A binder for this site on the DUF1499 domain-containing protein from Hyalangium faces two kinds of chemistry at once. Exposed leucines and a phenylalanine offer nonpolar surface to bury, while nearby arginines and lysines need water or polar partners.

The target sequence is: MSLLTALTRNVAETSPNAEDPRLRTRLYSLSRETVWNSVQQVAALQPGWTVTKRDPVEGTLEAEARTRLLKLVEDVTIRVRPASGQRVSVDVLSRSRVGKGDFGTNARRIHRYLEALDGTLAPSRT

The starting design, a 73-residue minibinder with two helices, is: MSLEERLEALMKEYKILERLSELFEEIDEAFERNPPSEGSRKAEEAFEKAKEALRKEMEGWLRRLEEFERELQ

This is the structural model for those sequences.
Amino acid sequence: MSLLTALTRNVAETSPNAEDPRLRTRLYSLSRETVWNSVQQVAALQPGWTVTKRDPVEGTLEAEARTRLLKLVEDVTIRVRPASGQRVSVDVLSRSRVGKGDFGTNARRIHRYLEALDGTLAPSRT
Amino acid sequence: MSLEERLEALMKEYKILERLSELFEEIDEAFERNPPSEGSRKAEEAFEKAKEALRKEMEGWLRRLEEFERELQ
């Protein structure tokens, strides 16, 4: 039962304790404003993404992403929050709207986004 | 085929489909960075057909998984 649930998951998200480093919450020693601006910039440059909501007060960005392989739409949510030690955290959730099983698509999308974000913010990452 | 053997086959097939999905995404990205020239249109068409075949295999796998689930009830 749990195996069948794992094989049919259609969502991926970051967490602070993720064993997969591709899905680990990012922490930056930068201002919230700087990280928030970069989060938006990188999201706007992702192929197939359309940013649908920007909430600078909550630090939340929502986007739709289209999977070219499966012709499906995924919903992406990015959260920028204060963290301990004067750091700022970034978490990402990606979820397919329909179908069962994403064959790893959502996790790979998160990884690509965070790679791009890290590339923009790398000098300040820790 | 035993229940355990059928589950093992489903898991192996899933991993293959997951890897193919990843590879096809890399190919899509490569086409996006370097849009095909007129001379490479046949390669693009062949890839579109390969993507359709992969989608059908994924759908078939999902049907076999659902059948397996029903037999466990």

Nothing here is measured: all structures and effects on binding are a model's predictions. Each variant changes the reference, meaning the best binder so far, and is compared with it.

If you make Glu18→Arg, Glu22→Gln, Asp28→Ser and Leu54→Ile in the starting design, predicted binding goes down sharply. The original residues touch, respectively, the target's Phe103 and Gly104, its Arg108, its Arg68 and its Leu69. The variant cannot be placed reliably. Removing three acids and adding a base near target arginines is a plausible cause, but no single change can be blamed.

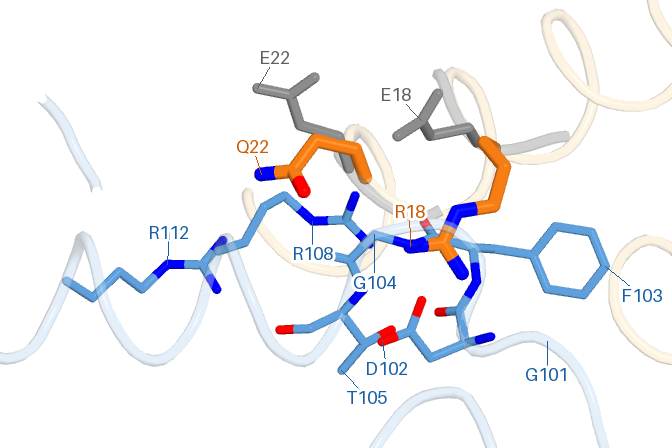
Glu18→Arg and Glu22→Gln are overlaid on the reference pose near target Phe103, Gly104 and Arg108, with old side chains gray, new ones orange and target residues blue. These views use one predicted model apiece and draw its polar contacts as dashes; the text counts only contacts that most of the models share.

One would expect the variant with Ser21→Asn, Glu26→Thr, Leu62→Phe and Leu65→Asn to bind more weakly than the reference. Position 21 trades its hydrogen bond to target Arg108 for bonds to Thr105 and the Phe103 backbone. Phe62 reaches more of that target loop, while Asn65 leaves target Leu4 and Thr8 for Leu7, and position 26 has no lasting partner. The new contacts apparently fail to repay those lost.

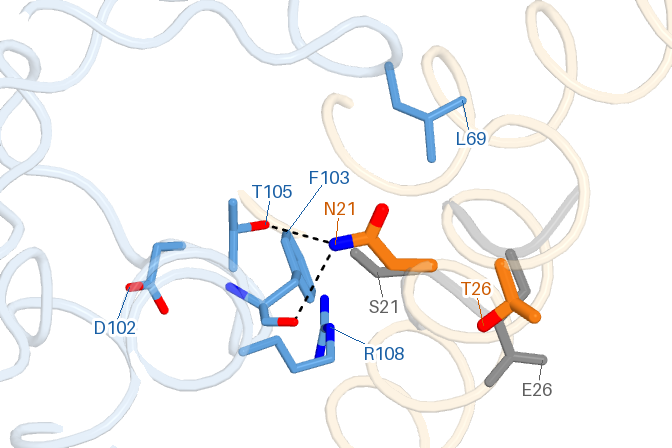
Ser21→Asn and Glu26→Thr are shown with target Phe103, Thr105 and Arg108.

Here Glu29→Leu is examined, and predicted binding is enhanced by it. The glutamate only grazes target Arg112, whereas leucine rests against both Arg112 and Pro47. A proline ring and an arginine's hydrocarbon stem offer nonpolar surface, which probably suits leucine. This variant becomes the reference.

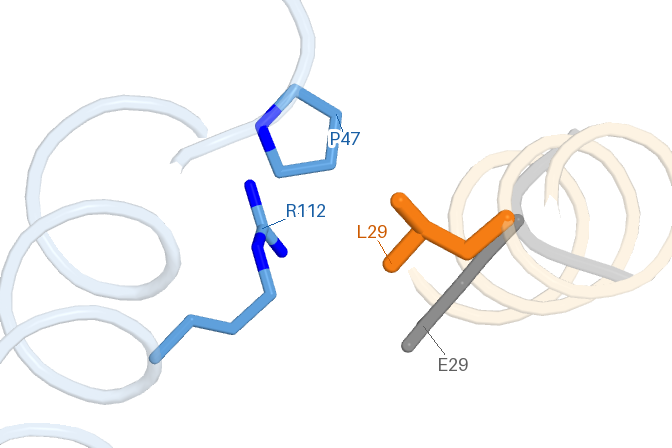
Glu29→Leu is shown with target Pro47 and Arg112.

The Asp28→Gln variant is predicted to lose much of its affinity. Asp28, in the first helix, lies against target Arg68, and with glutamine no dependable complex emerges. The aspartate's charge, its short reach or both seem to matter.

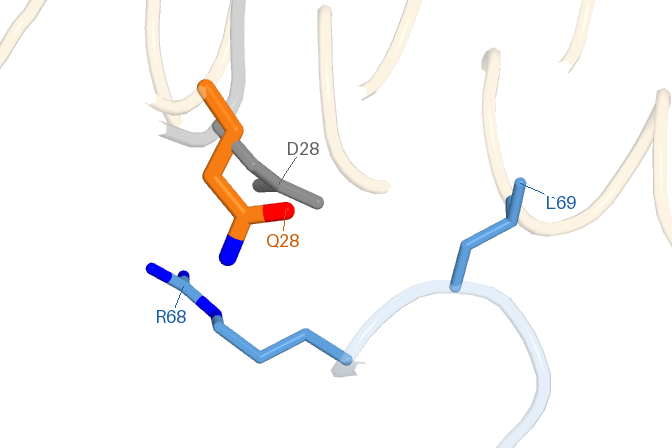
Asp28→Gln is overlaid on the reference pose beside target Arg68 and Leu69.

According to the structural model, Leu62→Ile leaves binding essentially unaffected. This second-helix leucine lies against target Lys100, which isoleucine hardly reaches, so that contact seems to contribute little. The reference keeps leucine.

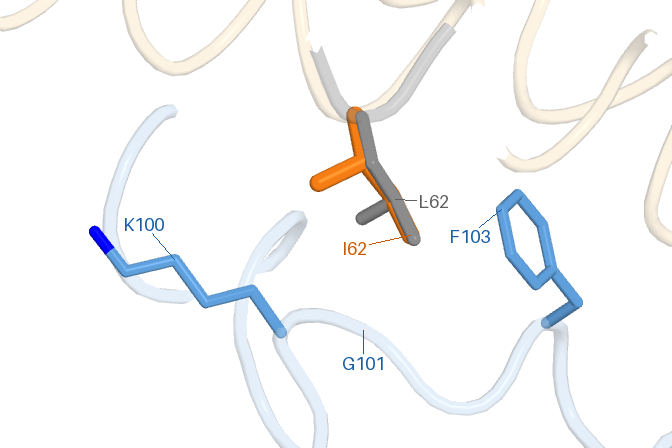
Leu62→Ile is shown with target Lys100, Gly101 and Phe103.

If you make Leu10→Met, Leu29→Lys, Glu32→Asp and Met58→Arg, predicted binding goes down. Lys29 gives up the contacts with target Pro47 and Arg112. Asp32 still pairs with target Arg68, Arg58 still meets target Leu70 and Phe103, and position 10 stays outside the interface. Polar links from binder Ser21 and Glu69 also vanish. Lost packing and extra positive charge near a basic surface may both contribute.

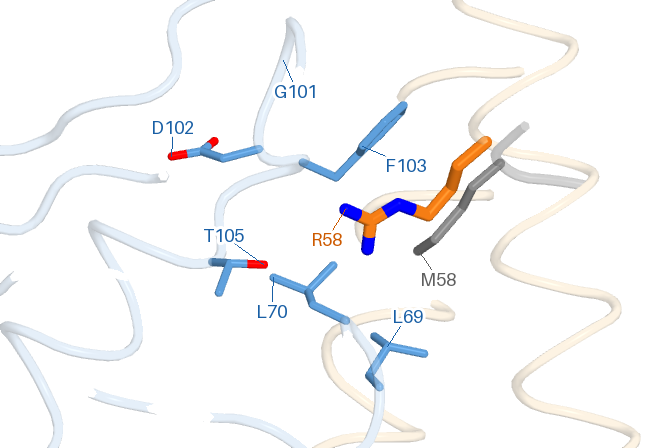
Met58→Arg is shown with target Leu69, Leu70 and Phe103.

One would expect the Glu25→Tyr variant to bind far more weakly. From the first helix, Glu25 forms salt bridges with target Arg108 and Arg112. Tyrosine touches target Thr67 and Arg112 but cannot balance either arginine's charge. Binder Arg33 also comes close to target Arg112, and binder Glu44 replaces Glu32 as the partner of target Arg68. Losing the double salt bridge is the likely main cost.

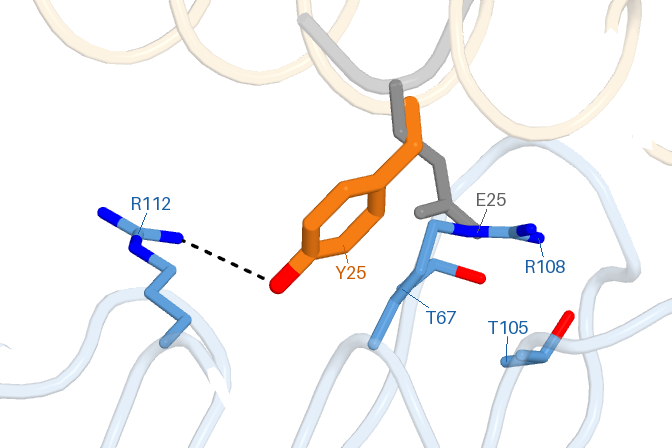
Glu25→Tyr is shown with target Thr67, Arg108 and Arg112.

Here Ser2→Thr, Glu18→Ser, Ser21→Ala and Glu22→Ala are examined together, and predicted binding is about the same. Ser18 still touches target Phe103 and Ala22 still touches target Arg108, while Ala21 loses the hydrogen bond to that arginine. Position 2 has no regular contact. The acids at 18 and 22 thus appear dispensable in this combination, which is not carried forward.

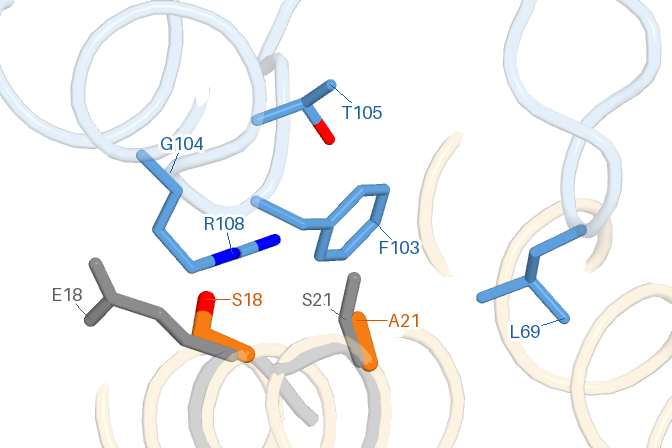
Glu18→Ser and Ser21→Ala are shown with target Phe103, Gly104 and Arg108.

The variant with Ser21→Ala alone keeps its predicted affinity. Alanine cannot make the serine's hydrogen bond to target Arg108 and only brushes the target. Such a bond may be worth little because water can replace it. The reference is unchanged.

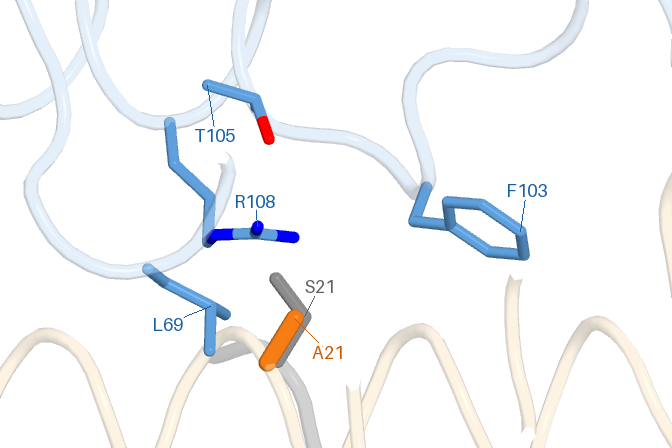
Ser21→Ala is shown with target Leu69, Phe103 and Arg108.

According to the structural model, combining Glu18→Leu, Glu44→Tyr, Arg55→Trp and Trp61→Val greatly decreases binding. In the reference, Arg55 hydrogen-bonds to the backbone of target Leu69, Trp61 covers target Leu7 and Phe103, Glu18 also meets that phenylalanine, and Glu44 has no stable partner. The variant's placement is too uncertain to show which change matters.

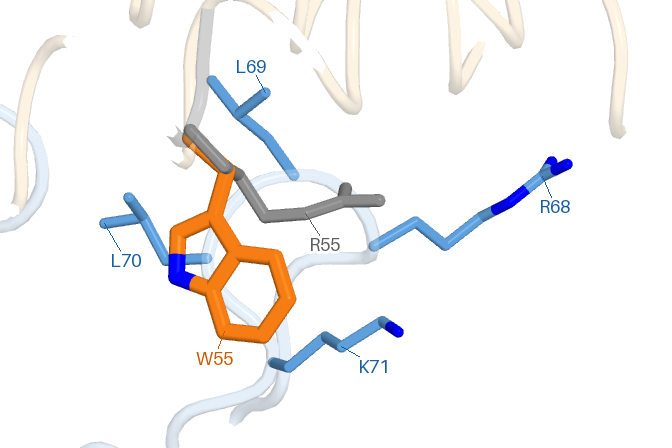
Arg55→Trp is overlaid on the reference pose near target Leu69, Leu70 and Lys71.

If you make Glu18→Leu, Glu32→Arg, Leu54→Ile and Glu66→Gly, predicted binding falls steeply. Again there is no trustworthy complex. Arg32 would put a like charge where glutamate pairs with target Arg68, and glycine could loosen the second helix, although position 66 makes no lasting contact. The changes at 18 and 54, facing target Phe103 and Leu69, may also contribute.

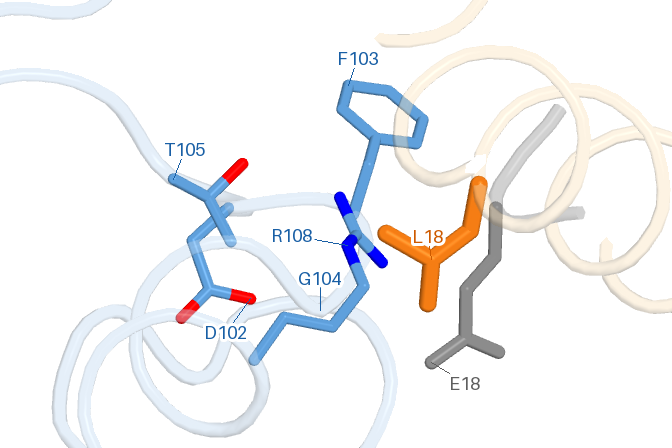
Glu18→Leu is overlaid on the reference pose near target Phe103, Gly104 and Arg108.

One would expect the Met11→Ala variant to bind more tightly. In the first helix, either side chain touches target Leu3 and Leu7. With alanine, the binder's Leu7, Met58 and Leu62 gain contacts with target Leu4, Leu69 and Phe103, respectively, although its Phe24 and Arg55 stop packing against that Leu69. A smaller residue perhaps lets the helices settle more favorably. This variant becomes the reference.

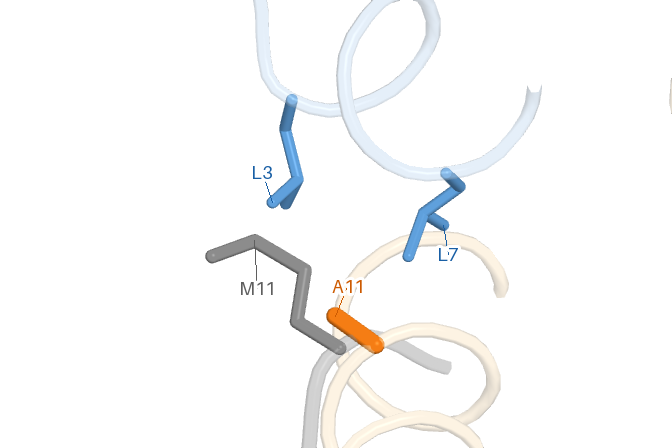
Met11→Ala is shown with target Leu3 and Leu7.

Here Ala11→Leu is examined, and predicted binding is diminished. Leucine touches the same two target leucines, but the newly gained contacts with target Leu4 and Phe103 disappear, as does a hydrogen bond from binder Tyr14 to the target backbone. Since methionine and leucine both trail alanine, bulk seems to be the problem.

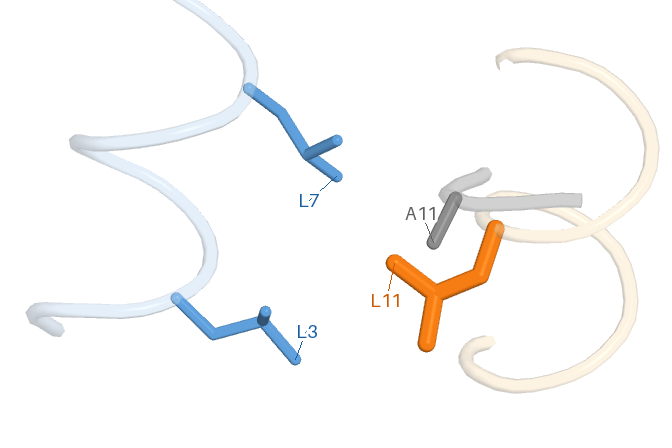
Ala11→Leu is shown with target Leu3 and Leu7.

The variant with Leu17→Ala, Phe24→Val, Glu25→Arg and Glu69→Asp suffers a large loss of predicted affinity. Its position on the target is unresolved, so only the old contacts can guide us. Arg25 would face the two target arginines that glutamate bridges, making repulsion a reasonable suspect. The other changes shorten side chains facing target Phe103, Leu69 and Lys100, and their share is unknown.

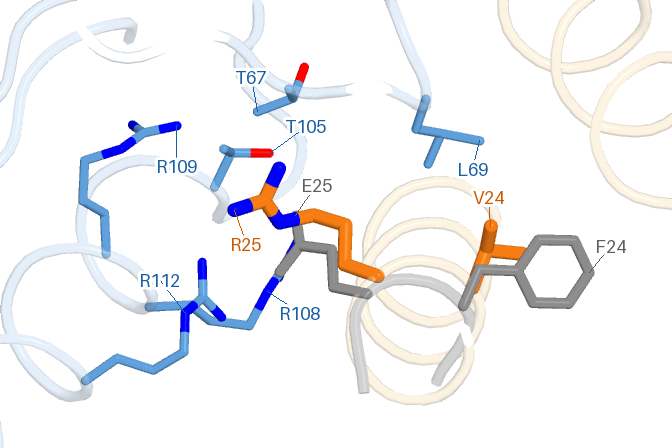
Glu25→Arg and Phe24→Val are overlaid on the reference pose near target Leu69, Arg108 and Arg112.

According to the structural model, Met58→Gln leaves binding much as it is. This second-helix methionine touches target Leu69, Leu70 and Phe103, and glutamine keeps only the phenylalanine contact. The other two seem expendable, but methionine stays in the reference.

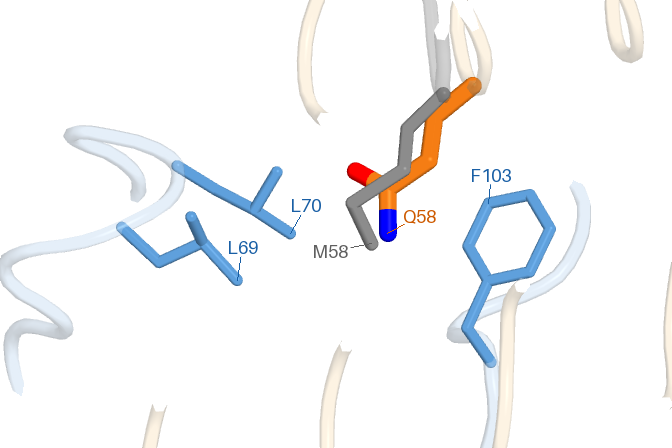
Met58→Gln is shown with target Leu69, Leu70 and Phe103.

If you make Glu44→Leu, Lys51→Ala, Leu62→Gln and Glu69→Gln, all in the second helix, predicted binding goes up. Gln62 retains the contact with target Phe103, adds Gly99 and hydrogen-bonds to the Gly101 backbone. Gln69 exchanges a salt bridge with target Lys100 for a hydrogen bond and touches target Leu4 and Thr8. Ala51 still meets target Leu69, and position 44 remains without a steady partner. The backbone bond and removal of a lysine near a basic loop could each help, but neither is tested alone. All four changes enter the reference.

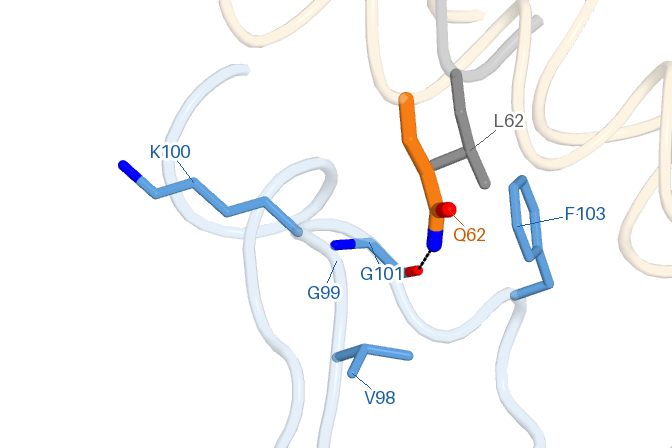
Leu62→Gln is shown with target Gly99, Gly101 and Phe103.

One would expect the Trp61→Asn variant to bind about as tightly as the reference. Asparagine keeps the tryptophan's contact with target Phe103 but loses target Leu7. Binder Gln62 gains a hydrogen bond to that leucine's backbone, which may compensate. The change is not kept.

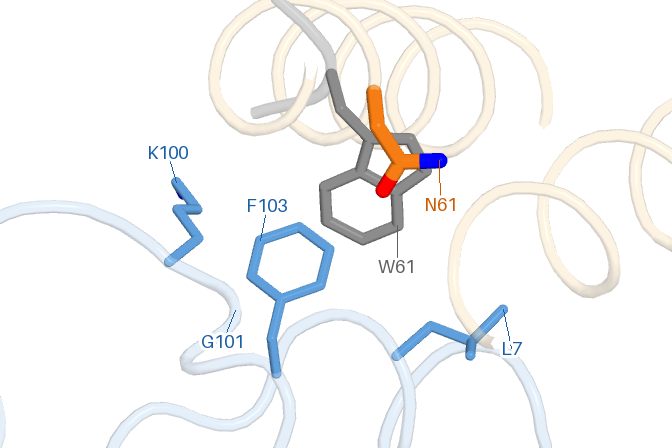
Trp61→Asn is shown with target Leu7 and Phe103.

The best design overall carries Met11→Ala, Glu29→Leu, Glu44→Leu, Lys51→Ala, Leu62→Gln and Glu69→Gln. It is predicted to bind far better than the start, with a confidently modelled interface.

Its sequence is: MSLEERLEALAKEYKILERLSELFEEIDLAFERNPPSEGSRKALEAFEKAAEALRKEMEGWQRRLEEFQRELQ

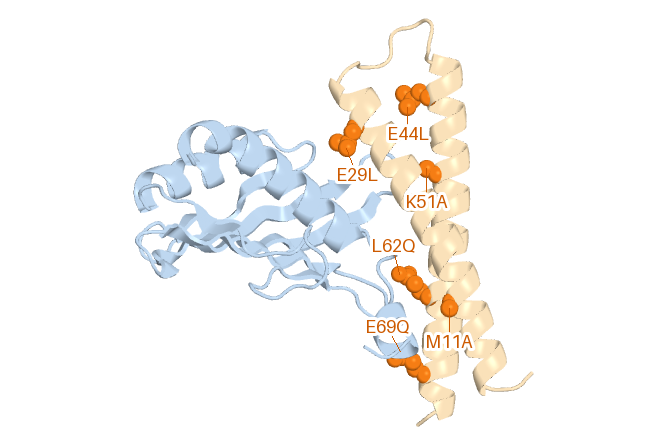
The whole final complex shows the target in pale blue and the binder in pale orange, with side chains that differ from the start as orange spheres.

Against the target's arginines, the predictions favor precisely placed acids on the binder: Glu25 bridging target Arg108 and Arg112, and Asp28 hydrogen-bonding to the backbone of target Arg68 and Leu69. Either acid at 32 can pair with target Arg68. They also favor leucine at 29 against target Pro47, and a small residue at 11 against target Leu3 and Leu7.

Binder Tyr14 and Leu17 cover target Phe103, and binder Phe24 and Ile27 cover target Leu69, though none is tested alone. Glutamines at 62 and 69 are favored as part of a group of changes, while positions 21, 58 and 61 each tolerate the single substitution tried. The predictions argue against replacing Glu25 or Asp28, adding bulk at 11 and, more tentatively, placing positive charge opposite the target's arginines.